# Substitutions in a minibinder against a nuclear transport factor 2 family protein

The target is a nuclear transport factor 2 family protein from Gammaproteobacteria.

Target sequence: MDTHPLDARIDVRAKPVFDIAQFKRLYQTFDNHTLSKLPELYSPSIVFKDPIHELKGLERLTNYYANFCKPDTYCHFEFIDEIVSSNQAFFHWKMHYSHPKINGGKRLTLNGGTLIKFESHIIYHQDFYDMGAMIYQHLPVLGWVVKKINKHMKEQ

Starting binder: SSIDEAIDNILSLIRRRRSELGPEHPNARRIIAELERLFSSFKAKGAFSERELELVAAIFGISPASLLLILAGDDAGSLAEITERGLERIVEAA

Predicted structure:
Amino acid sequence: MDTHPLDARIDVRAKPVFDIAQFKRLYQTFDNHTLSKLPELYSPSIVFKDPIHELKGLERLTNYYANFCKPDTYCHFEFIDEIVSSNQAFFHWKMHYSHPKINGGKRLTLNGGTLIKFESHIIYHQDFYDMGAMIYQHLPVLGWVVKKINKHMKEQ
Amino acid sequence: SSIDEAIDNILSLIRRRRSELGPEHPNARRIIAELERLFSSFKAKGAFSERELELVAAIFGISPASLLLILAGDDAGSLAEITERGLERIVEAA
């Protein structure tokens, strides 16, 4: 056995570096290929969160994501900016999305971000969307809602 | 889908709360009547327009993205829960 002076202090093969580029590529075309590749990126014990859901385990995440991969839907993430460290990353993105129950199937663009925490695989994933939800939840003003209803009625 | 199967129950929740409000709550009655119209339209058309999505989200006090995720994720349980909380919020503010 060959012992280099640094061998006892450093094992450069202890963990592979998480592949940020692979993560981004997987989400740029969000489809059934994405579903089959999730085990390559995500821990079986993944904790996933978005504004509505908290899901534990890869099976639950896969079932949730399957709703976004149906033939009559479209989902594509355009990555804008990122901040990356050794064990976590944050991405600012636009999501280009269509679904038959929304806007008659016409495409929409939503702004958001994703925090991931990882070792060799992602152990935590949280999606953030536009801050509008927090504003509406903390604005219990019926008058403002009535104004919005009145505006909608005039535009018809 | 589970949303489609739940829509009649959602409408029943809205209609019951509407019938419980008297004429002394004109703003709440208008908001709940509009919510009923929006969900009735959704049942008939199978979709919310972008403007309808924004309006329903505003009535419920959530973001349009949150409502989109509920619909896209086929999450009837969250839709029912958000509807109940939205109705409670409207009545309490009246």
């Amino acid at each position: 056995m060959d012992t280099h002076p640094l061998d006892a202090r450093i094992d450069v093969r202890a963990k592979p570096v998480f592949d940020i580029a692979q993560f981004k590529r997987l989400y740029q075309t969000f489809d059934n290929h994405t579903l089959s590749k999730l085990p390559e990126l995500y821990s079986p014990s993944i904790v996933f969160k978005d504004p509505i859901h908290e899901l534990k385990g890869l099976e639950r995440l896969t079932n949730y994501y399957a709703n976004f991969c149906k033939p009559d839907t479209y989902c594509h993430f355009e990555f804008i900016d990122e901040i990356v460290s050794s064990n976590q990353a944050f991405f600012h993105w636009k999501m280009h999305y269509s679904h038959p129950k929304i806007n008659g199937g016409k495409r929409l663009t939503l702004n958001g971000g994703t925090l991931i925490k990882f070792e060799s695989h992602i152990i935590y994933h949280q999606d953030f969307y536009d801050m509008g939800a927090m504003i509406y939840q903390h604005l219990p003003v019926l008058g403002w809602v009535v104004k919005k209803i009145n505006k909608h009625m005039k535009e018809q | 889908s589970s949303i489609d199967e739940a829509i009649d129950n959602i409408l029943s929740l809205i209609r019951r709360r509407r019938s419980e409000l008297g004429p002394e709550h004109p703003n709440a009655r208008r908001i709940i009547a509009e919510l009923e119209r929006l969900f009735s339209s959704f049942k008939a058309k199978g979709a919310f327009s972008e403007r309808e999505l924004e309006l329903v989200a505003a009535i419920f006090g959530i973001s349009p993205a949150s409502l989109l995720l509920i619909l896209a994720g086929d999450d009837a349980g969250s839709l029912a829960e958000i509807t109940e909380r939205g109705l409670e919020r409207i009545v309490e503010a009246a």

All structures and binding outcomes here come from computation, not measurement.

## Helix 3 and the target's C-terminal helical region

The first mutant has glutamine in place of both Leu55 and Glu88. Leu55 rests against the target's Lys148, Ile149 and His152, while Glu88 has no lasting contact. The pair is predicted to strengthen binding and becomes the current lead. Neither glutamine engages the target consistently, and binder Arg30 loses a hydrogen bond to target Asn150, so the contacts leave the gain unexplained.

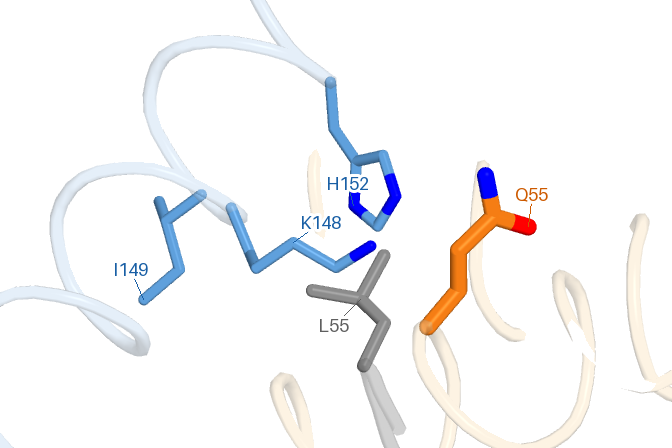
Glutamine in place of Leu55 near Lys148, Ile149 and His152, with the old side chain gray, the new one orange and target residues blue. These views use one predicted model apiece and draw its polar contacts as dashes; the text follows the consensus of the predictions, so the two can differ.

Next come tyrosine in place of Phe42, which leans on target Lys101, and phenylalanine in place of Glu54, which has no regular partner. Predicted binding weakens sharply. Tyr42 still meets Lys101 and Phe54 reaches the target's Met134, Ile135 and His138, but the binder shifts and its Ile3 leaves Lys101. Either larger side chain could be responsible.

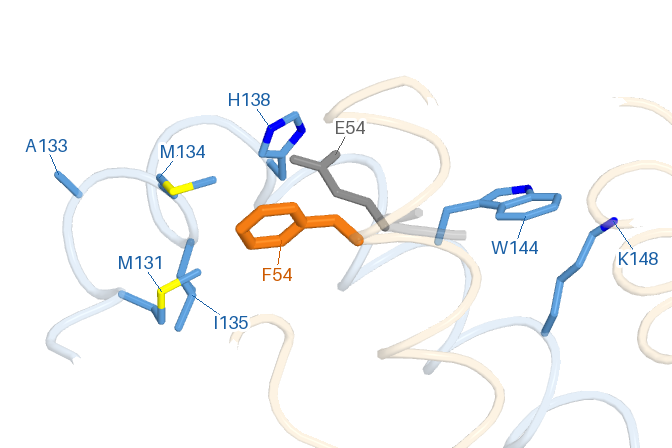
Phenylalanine in place of Glu54, with target Met134, Ile135 and His138.

Valine in place of Glu54 is then paired with serine in place of Asp75, which hydrogen-bonds to target His53. This mutant is predicted to strengthen binding and takes over as the current lead. The binder repositions, with Val54 against the target's Met134 and His138 and Ser75 lacking the His53 bond in this model. A compact nonpolar group plausibly suits the methionine better than a carboxylate does, though neither substitution is tested alone.

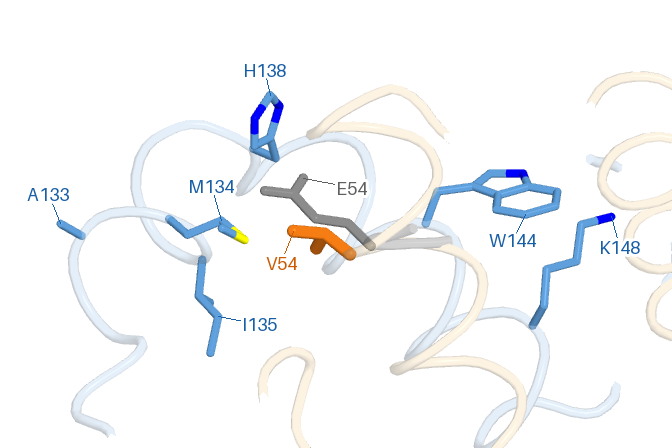
Valine in place of Glu54, with target Met134, Ile135 and His138.

## Helices 1 and 2 and the target's lysines

This mutant puts glutamine in place of Asp4, which forms a salt bridge with target Lys101, and leucine in place of Arg30, now close to the like-charged target Lys148. The result is a large predicted weakening of binding. Gln4 loses hold of Lys101, and Leu30 only grazes Lys148. The salt bridge may be worth more than relief from the repulsion, but the two effects cannot be separated.

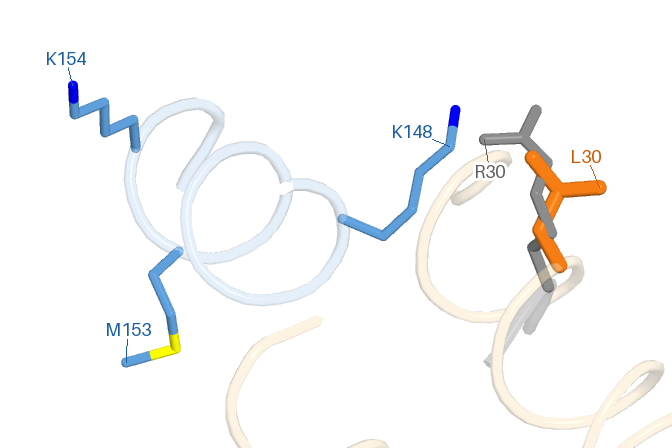
Leucine in place of Arg30, with target Lys148, Met153 and Lys154.

Histidine in place of Phe42, the neighbor of target Lys101, comes with methionine in place of Ala65, which nestles against the target's Tyr129 and Met131. Together they are predicted to weaken binding greatly. No reliable bound arrangement emerges, so added polarity at 42 and crowding at 65 remain guesses.

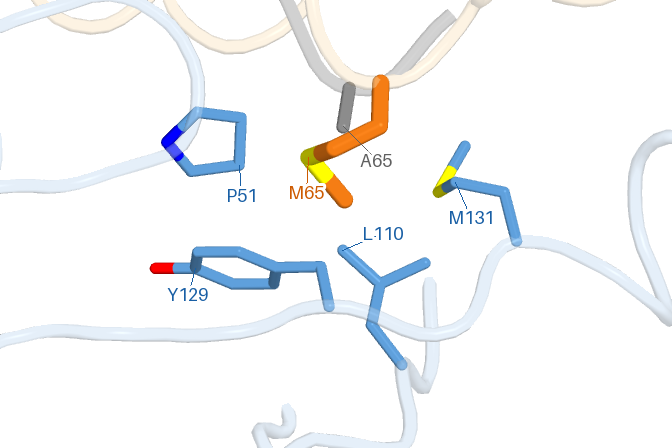
Methionine in place of Ala65, with target Pro51, Leu110, Tyr129 and Met131.

## Around the target's Lys101 loop

Arginine in place of Glu50 is tested alone. The glutamate touches the target's Leu108 and Met134, hydrogen-bonds to His138, and bonds to Asn103 through its backbone. Binding is predicted to become much weaker. Of these interactions, Arg50 keeps only the backbone bond. A long, positive side chain probably cannot substitute for a carboxylate as the histidine's partner.

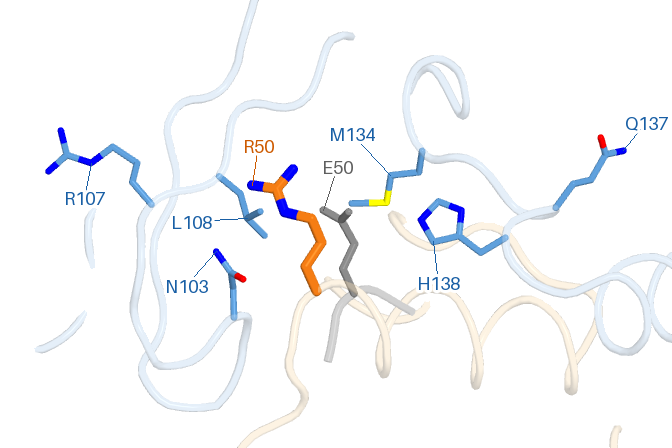
Arginine in place of Glu50, with target Asn103, Leu108, Met134 and His138.

The next mutant has arginine in place of Gly46, which brushes the target's Pro100 and Lys101, and valine in place of Ser63, which skims target Met131. It is predicted to weaken binding severely, and its placement on the target is uncertain. Arginine may repel Lys101 or disturb a turn that needs glycine, although valine could also be at fault.

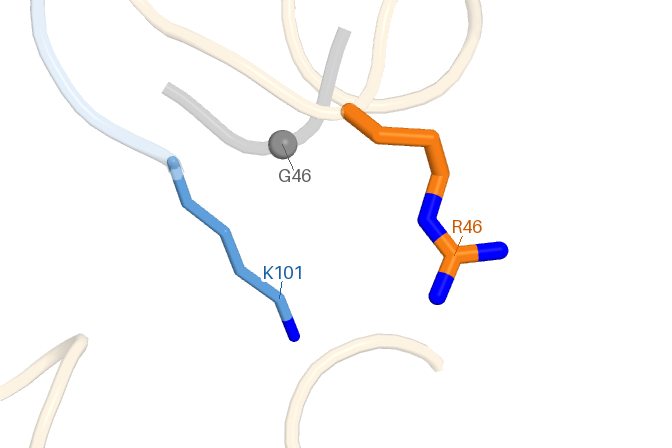
Arginine in place of Gly46, with target Lys101.

Arginine in place of Gly46 appears again, now with histidine in place of Ala65, the residue beside target Tyr129 and Met131. Predicted binding again weakens steeply, with no dependable model of the complex. Both substitutions add bulk where the current lead has very little, and each has now appeared only in poorly performing pairs, so the blame stays unassigned.

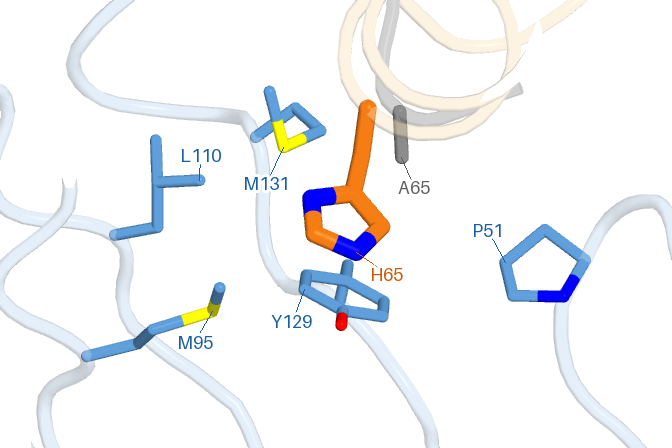
Histidine in place of Ala65, laid onto the earlier design's pose, with target Leu110, Tyr129 and Met131.

## Helix 4, the target's sheet and neighboring contacts

Isoleucine in place of Leu68 changes only the branching of a side chain that lies against the target's Ile102 and Leu110. The substitution is predicted to strengthen binding, and this mutant becomes the current lead. Ile68 keeps both partners and adds target Met134, while contacts such as binder Leu53 with Met134 drop away. Branching nearer the backbone likely fits this hydrophobic patch better.

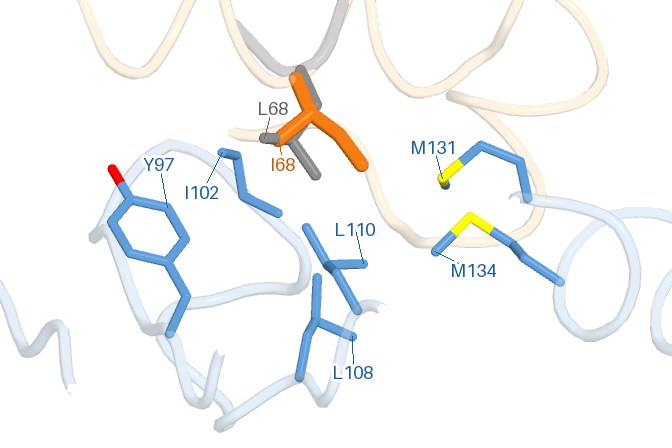
Isoleucine in place of Leu68, with target Ile102, Leu110 and Met134.

Glutamate in place of Ala58, which touches target Val145, is combined with phenylalanine in place of Leu69, which contacts the target's Asp50, Pro51 and Tyr129. The combination is predicted to weaken binding considerably. Glu58 finds no partner, while Phe69 keeps Tyr129 but trades the others for Phe68, Met95 and Leu110. The binder moves and its Glu50 loses the His138 hydrogen bond. The ring may fit only by displacing the binder, and a charge is an unlikely match for Val145.

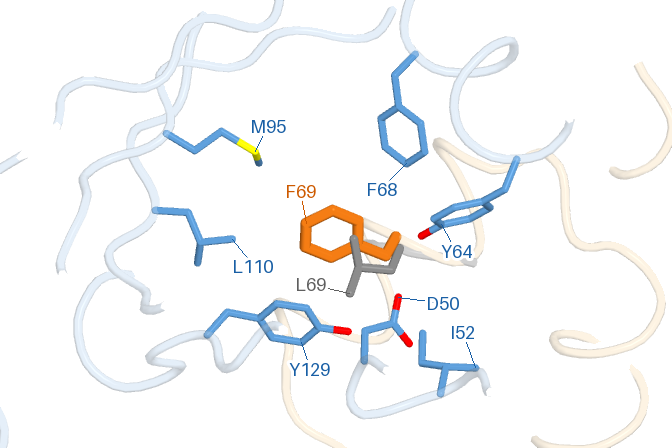
Phenylalanine in place of Leu69, with target Phe68, Met95, Leu110 and Tyr129.

Lysine in place of Glu50 revisits the residue linking the target's Asn103, Leu108, Met134 and His138. It is predicted to weaken binding. Lys50 still lies along Leu108 and Met134, but the hydrogen bonds to Asn103 and His138 are gone. Its hydrocarbon stem seems to preserve some packing, which may be why it costs less than arginine did on the earlier lead.

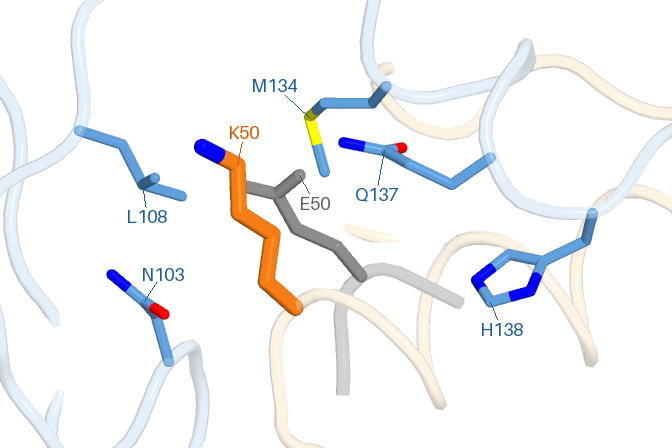
Lysine in place of Glu50, with target Asn103, Leu108, Met134 and His138.

Another mutant carries tyrosine in place of Asn27, at the fringe of target Lys148 and Lys151, and glutamine in place of Ala65, next to target Tyr129 and Met131. Predicted binding is far weaker. Tyr27 reaches the target's Ile149, and Gln65 keeps its neighbors while hydrogen-bonding to the backbone of target Asp130. However, binder Ala58, Pro64 and Ile82 lose their respective contacts with Val145, Met131 and Ile52, suggesting that the added bulk loosens the surrounding fit.

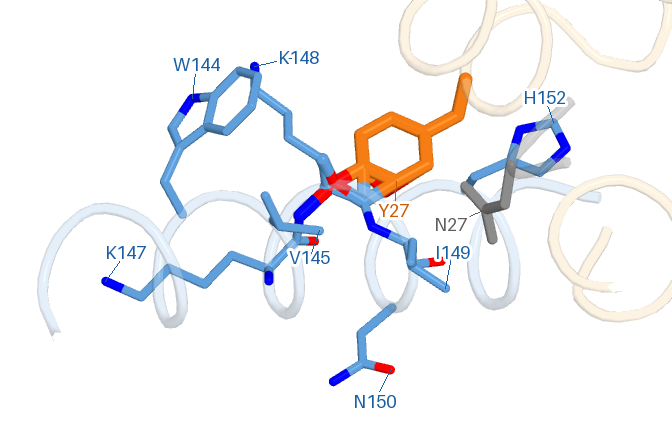
Tyrosine in place of Asn27, with target Lys148, Ile149 and His152.

## The end of helix 4 and the target's Ile52 region

Serine in place of Ala72 is paired with arginine in place of Gly73. The alanine sits against the target's Phe68 and Tyr97, and the glycine's backbone hydrogen-bonds to target Asn67. These substitutions are predicted to weaken binding substantially. Ser72 stays by Phe68 and hydrogen-bonds to Tyr97, while Arg73 gives up Asn67 to bond with target His53 and lie against Tyr64. Binder Ile82 also leaves target Ile52. The new polar bonds may not repay the cost of stripping water from these groups.

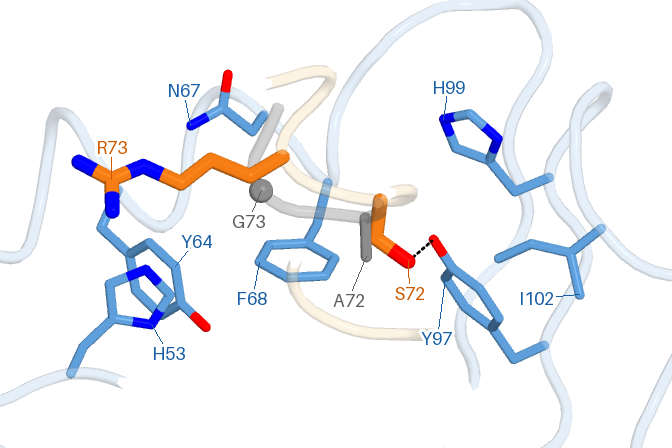
Serine in place of Ala72 and arginine in place of Gly73, with target His53, Tyr64, Asn67, Phe68 and Tyr97.

Serine in place of Asp74, which just reaches target Asn67, accompanies threonine in place of Ile82, which covers target Ile52. A large loss of binding strength is predicted. Ser74 only grazes the target's Asn67 and Lys70, and Thr82 no longer holds Ile52. Losing that hydrophobic contact is a plausible cause, though the aspartate's charge could matter too.

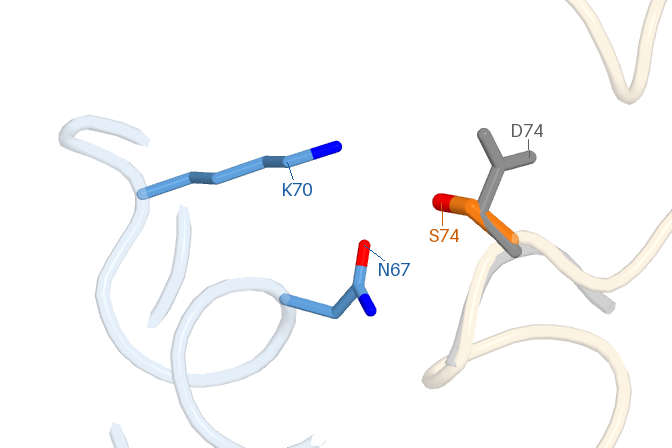
Serine in place of Asp74, with target Asn67 and Lys70.

## The binder's phenylalanines and Glu50

Leucine in place of Phe42 alters only the side chain resting on target Lys101. It is predicted to weaken binding drastically, leaving no trustworthy bound structure. Hydrophobicity alone therefore seems insufficient. Given the tyrosine and histidine mutants, this site may need phenylalanine's particular shape and nonpolar ring, either for the lysine or for the binder's own fold.

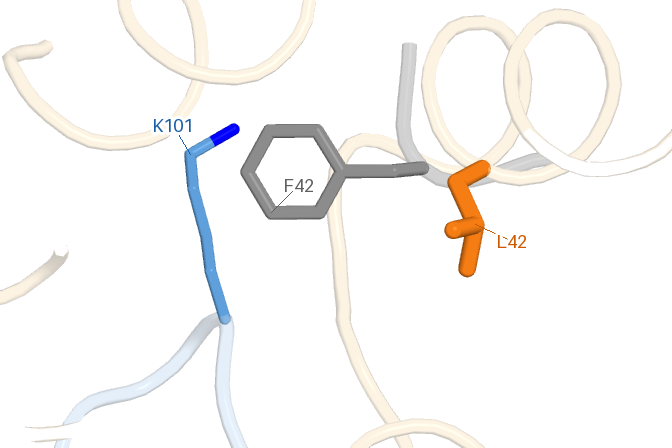
Leucine in place of Phe42, with target Lys101.

Leucine in place of Phe48 changes a loop residue whose backbone hydrogen-bonds to the backbone of target Lys101 and Asn103. Predicted binding weakens greatly, and the model cannot place the binder with confidence. Leucine has the same backbone atoms, so the ring presumably helps hold the loop in position to make those bonds.

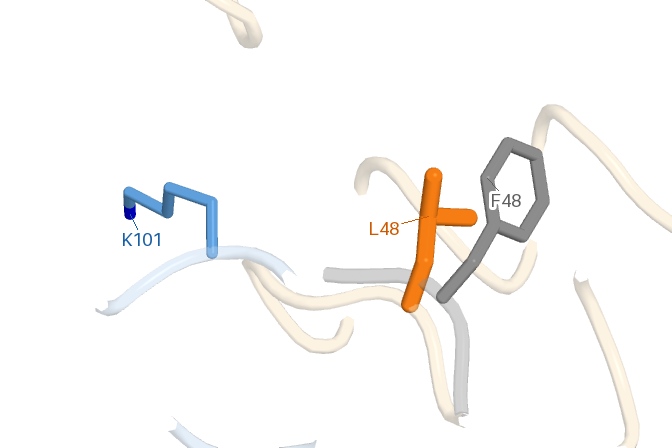
Leucine in place of Phe48, with target Lys101.

Threonine in place of Ser1, which lightly touches target Lys101, comes with asparagine in place of Glu50, the partner of the target's Asn103, Leu108, Met134 and His138. This mutant is predicted to weaken binding by a wide margin. Thr1 makes no persistent contact. Asn50 still touches Asn103 and hydrogen-bonds to His138, but loses the backbone bond and both nonpolar partners. Glutamate's reach may matter alongside its hydrogen bonding, although the threonine's share is unknown.

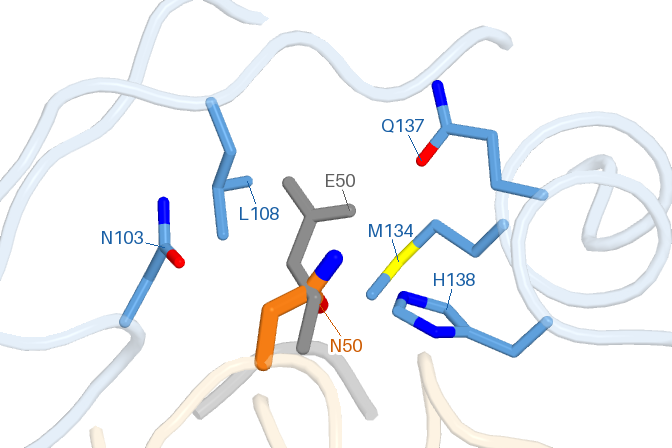
Asparagine in place of Glu50, with target Asn103, Leu108, Met134 and His138.

## What the target wants from a binder

The best design is the Ile68 mutant, which also carries Val54, Gln55, Ser75 and Gln88. It is predicted to bind far more strongly than the starting design. In its confidently modelled interface, Gln55 touches target Val141 and Ser75 hydrogen-bonds to target His53.

Final binder: SSIDEAIDNILSLIRRRRSELGPEHPNARRIIAELERLFSSFKAKGAFSERELVQVAAIFGISPASLILILAGDSAGSLAEITERGLQRIVEAA

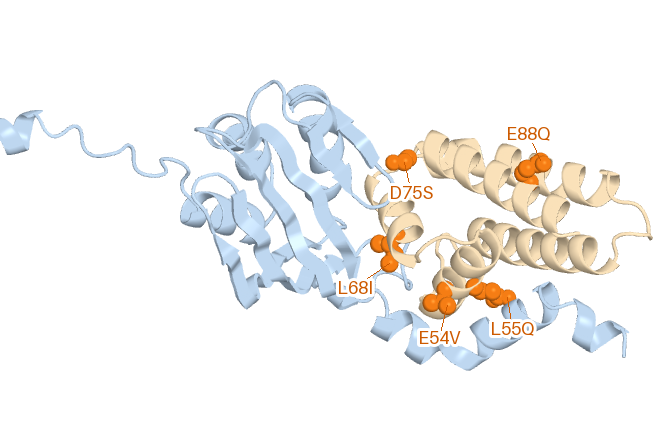
The final complex, with the target pale blue, the binder pale orange and side chains that differ from the start as orange spheres.

At the target's Lys101 loop, the predictions favor phenylalanine at binder positions 42 and 48, where leucine alone is very costly. They also favor Glu50, which combines hydrogen bonds to target Asn103 and His138 with packing against Leu108 and Met134. Positive charge there is best avoided. Paired substitutions suggest keeping the Asp4 salt bridge and Gly46.

Across the hydrophobic surface, the predictions favor closely fitting aliphatic side chains. The clearest case is binder Ile68 against the target's Ile102, Leu110 and Met134. With less certainty, they favor Val54 by target Met134, Leu69 by Pro51 and Tyr129, and Ile82 over Ile52, along with small residues at binder positions 58, 65, 72 and 73. Bulky or polar replacements at these sites come with weaker predicted binding even when they add contacts, so any new interaction should be weighed against the fit it disturbs.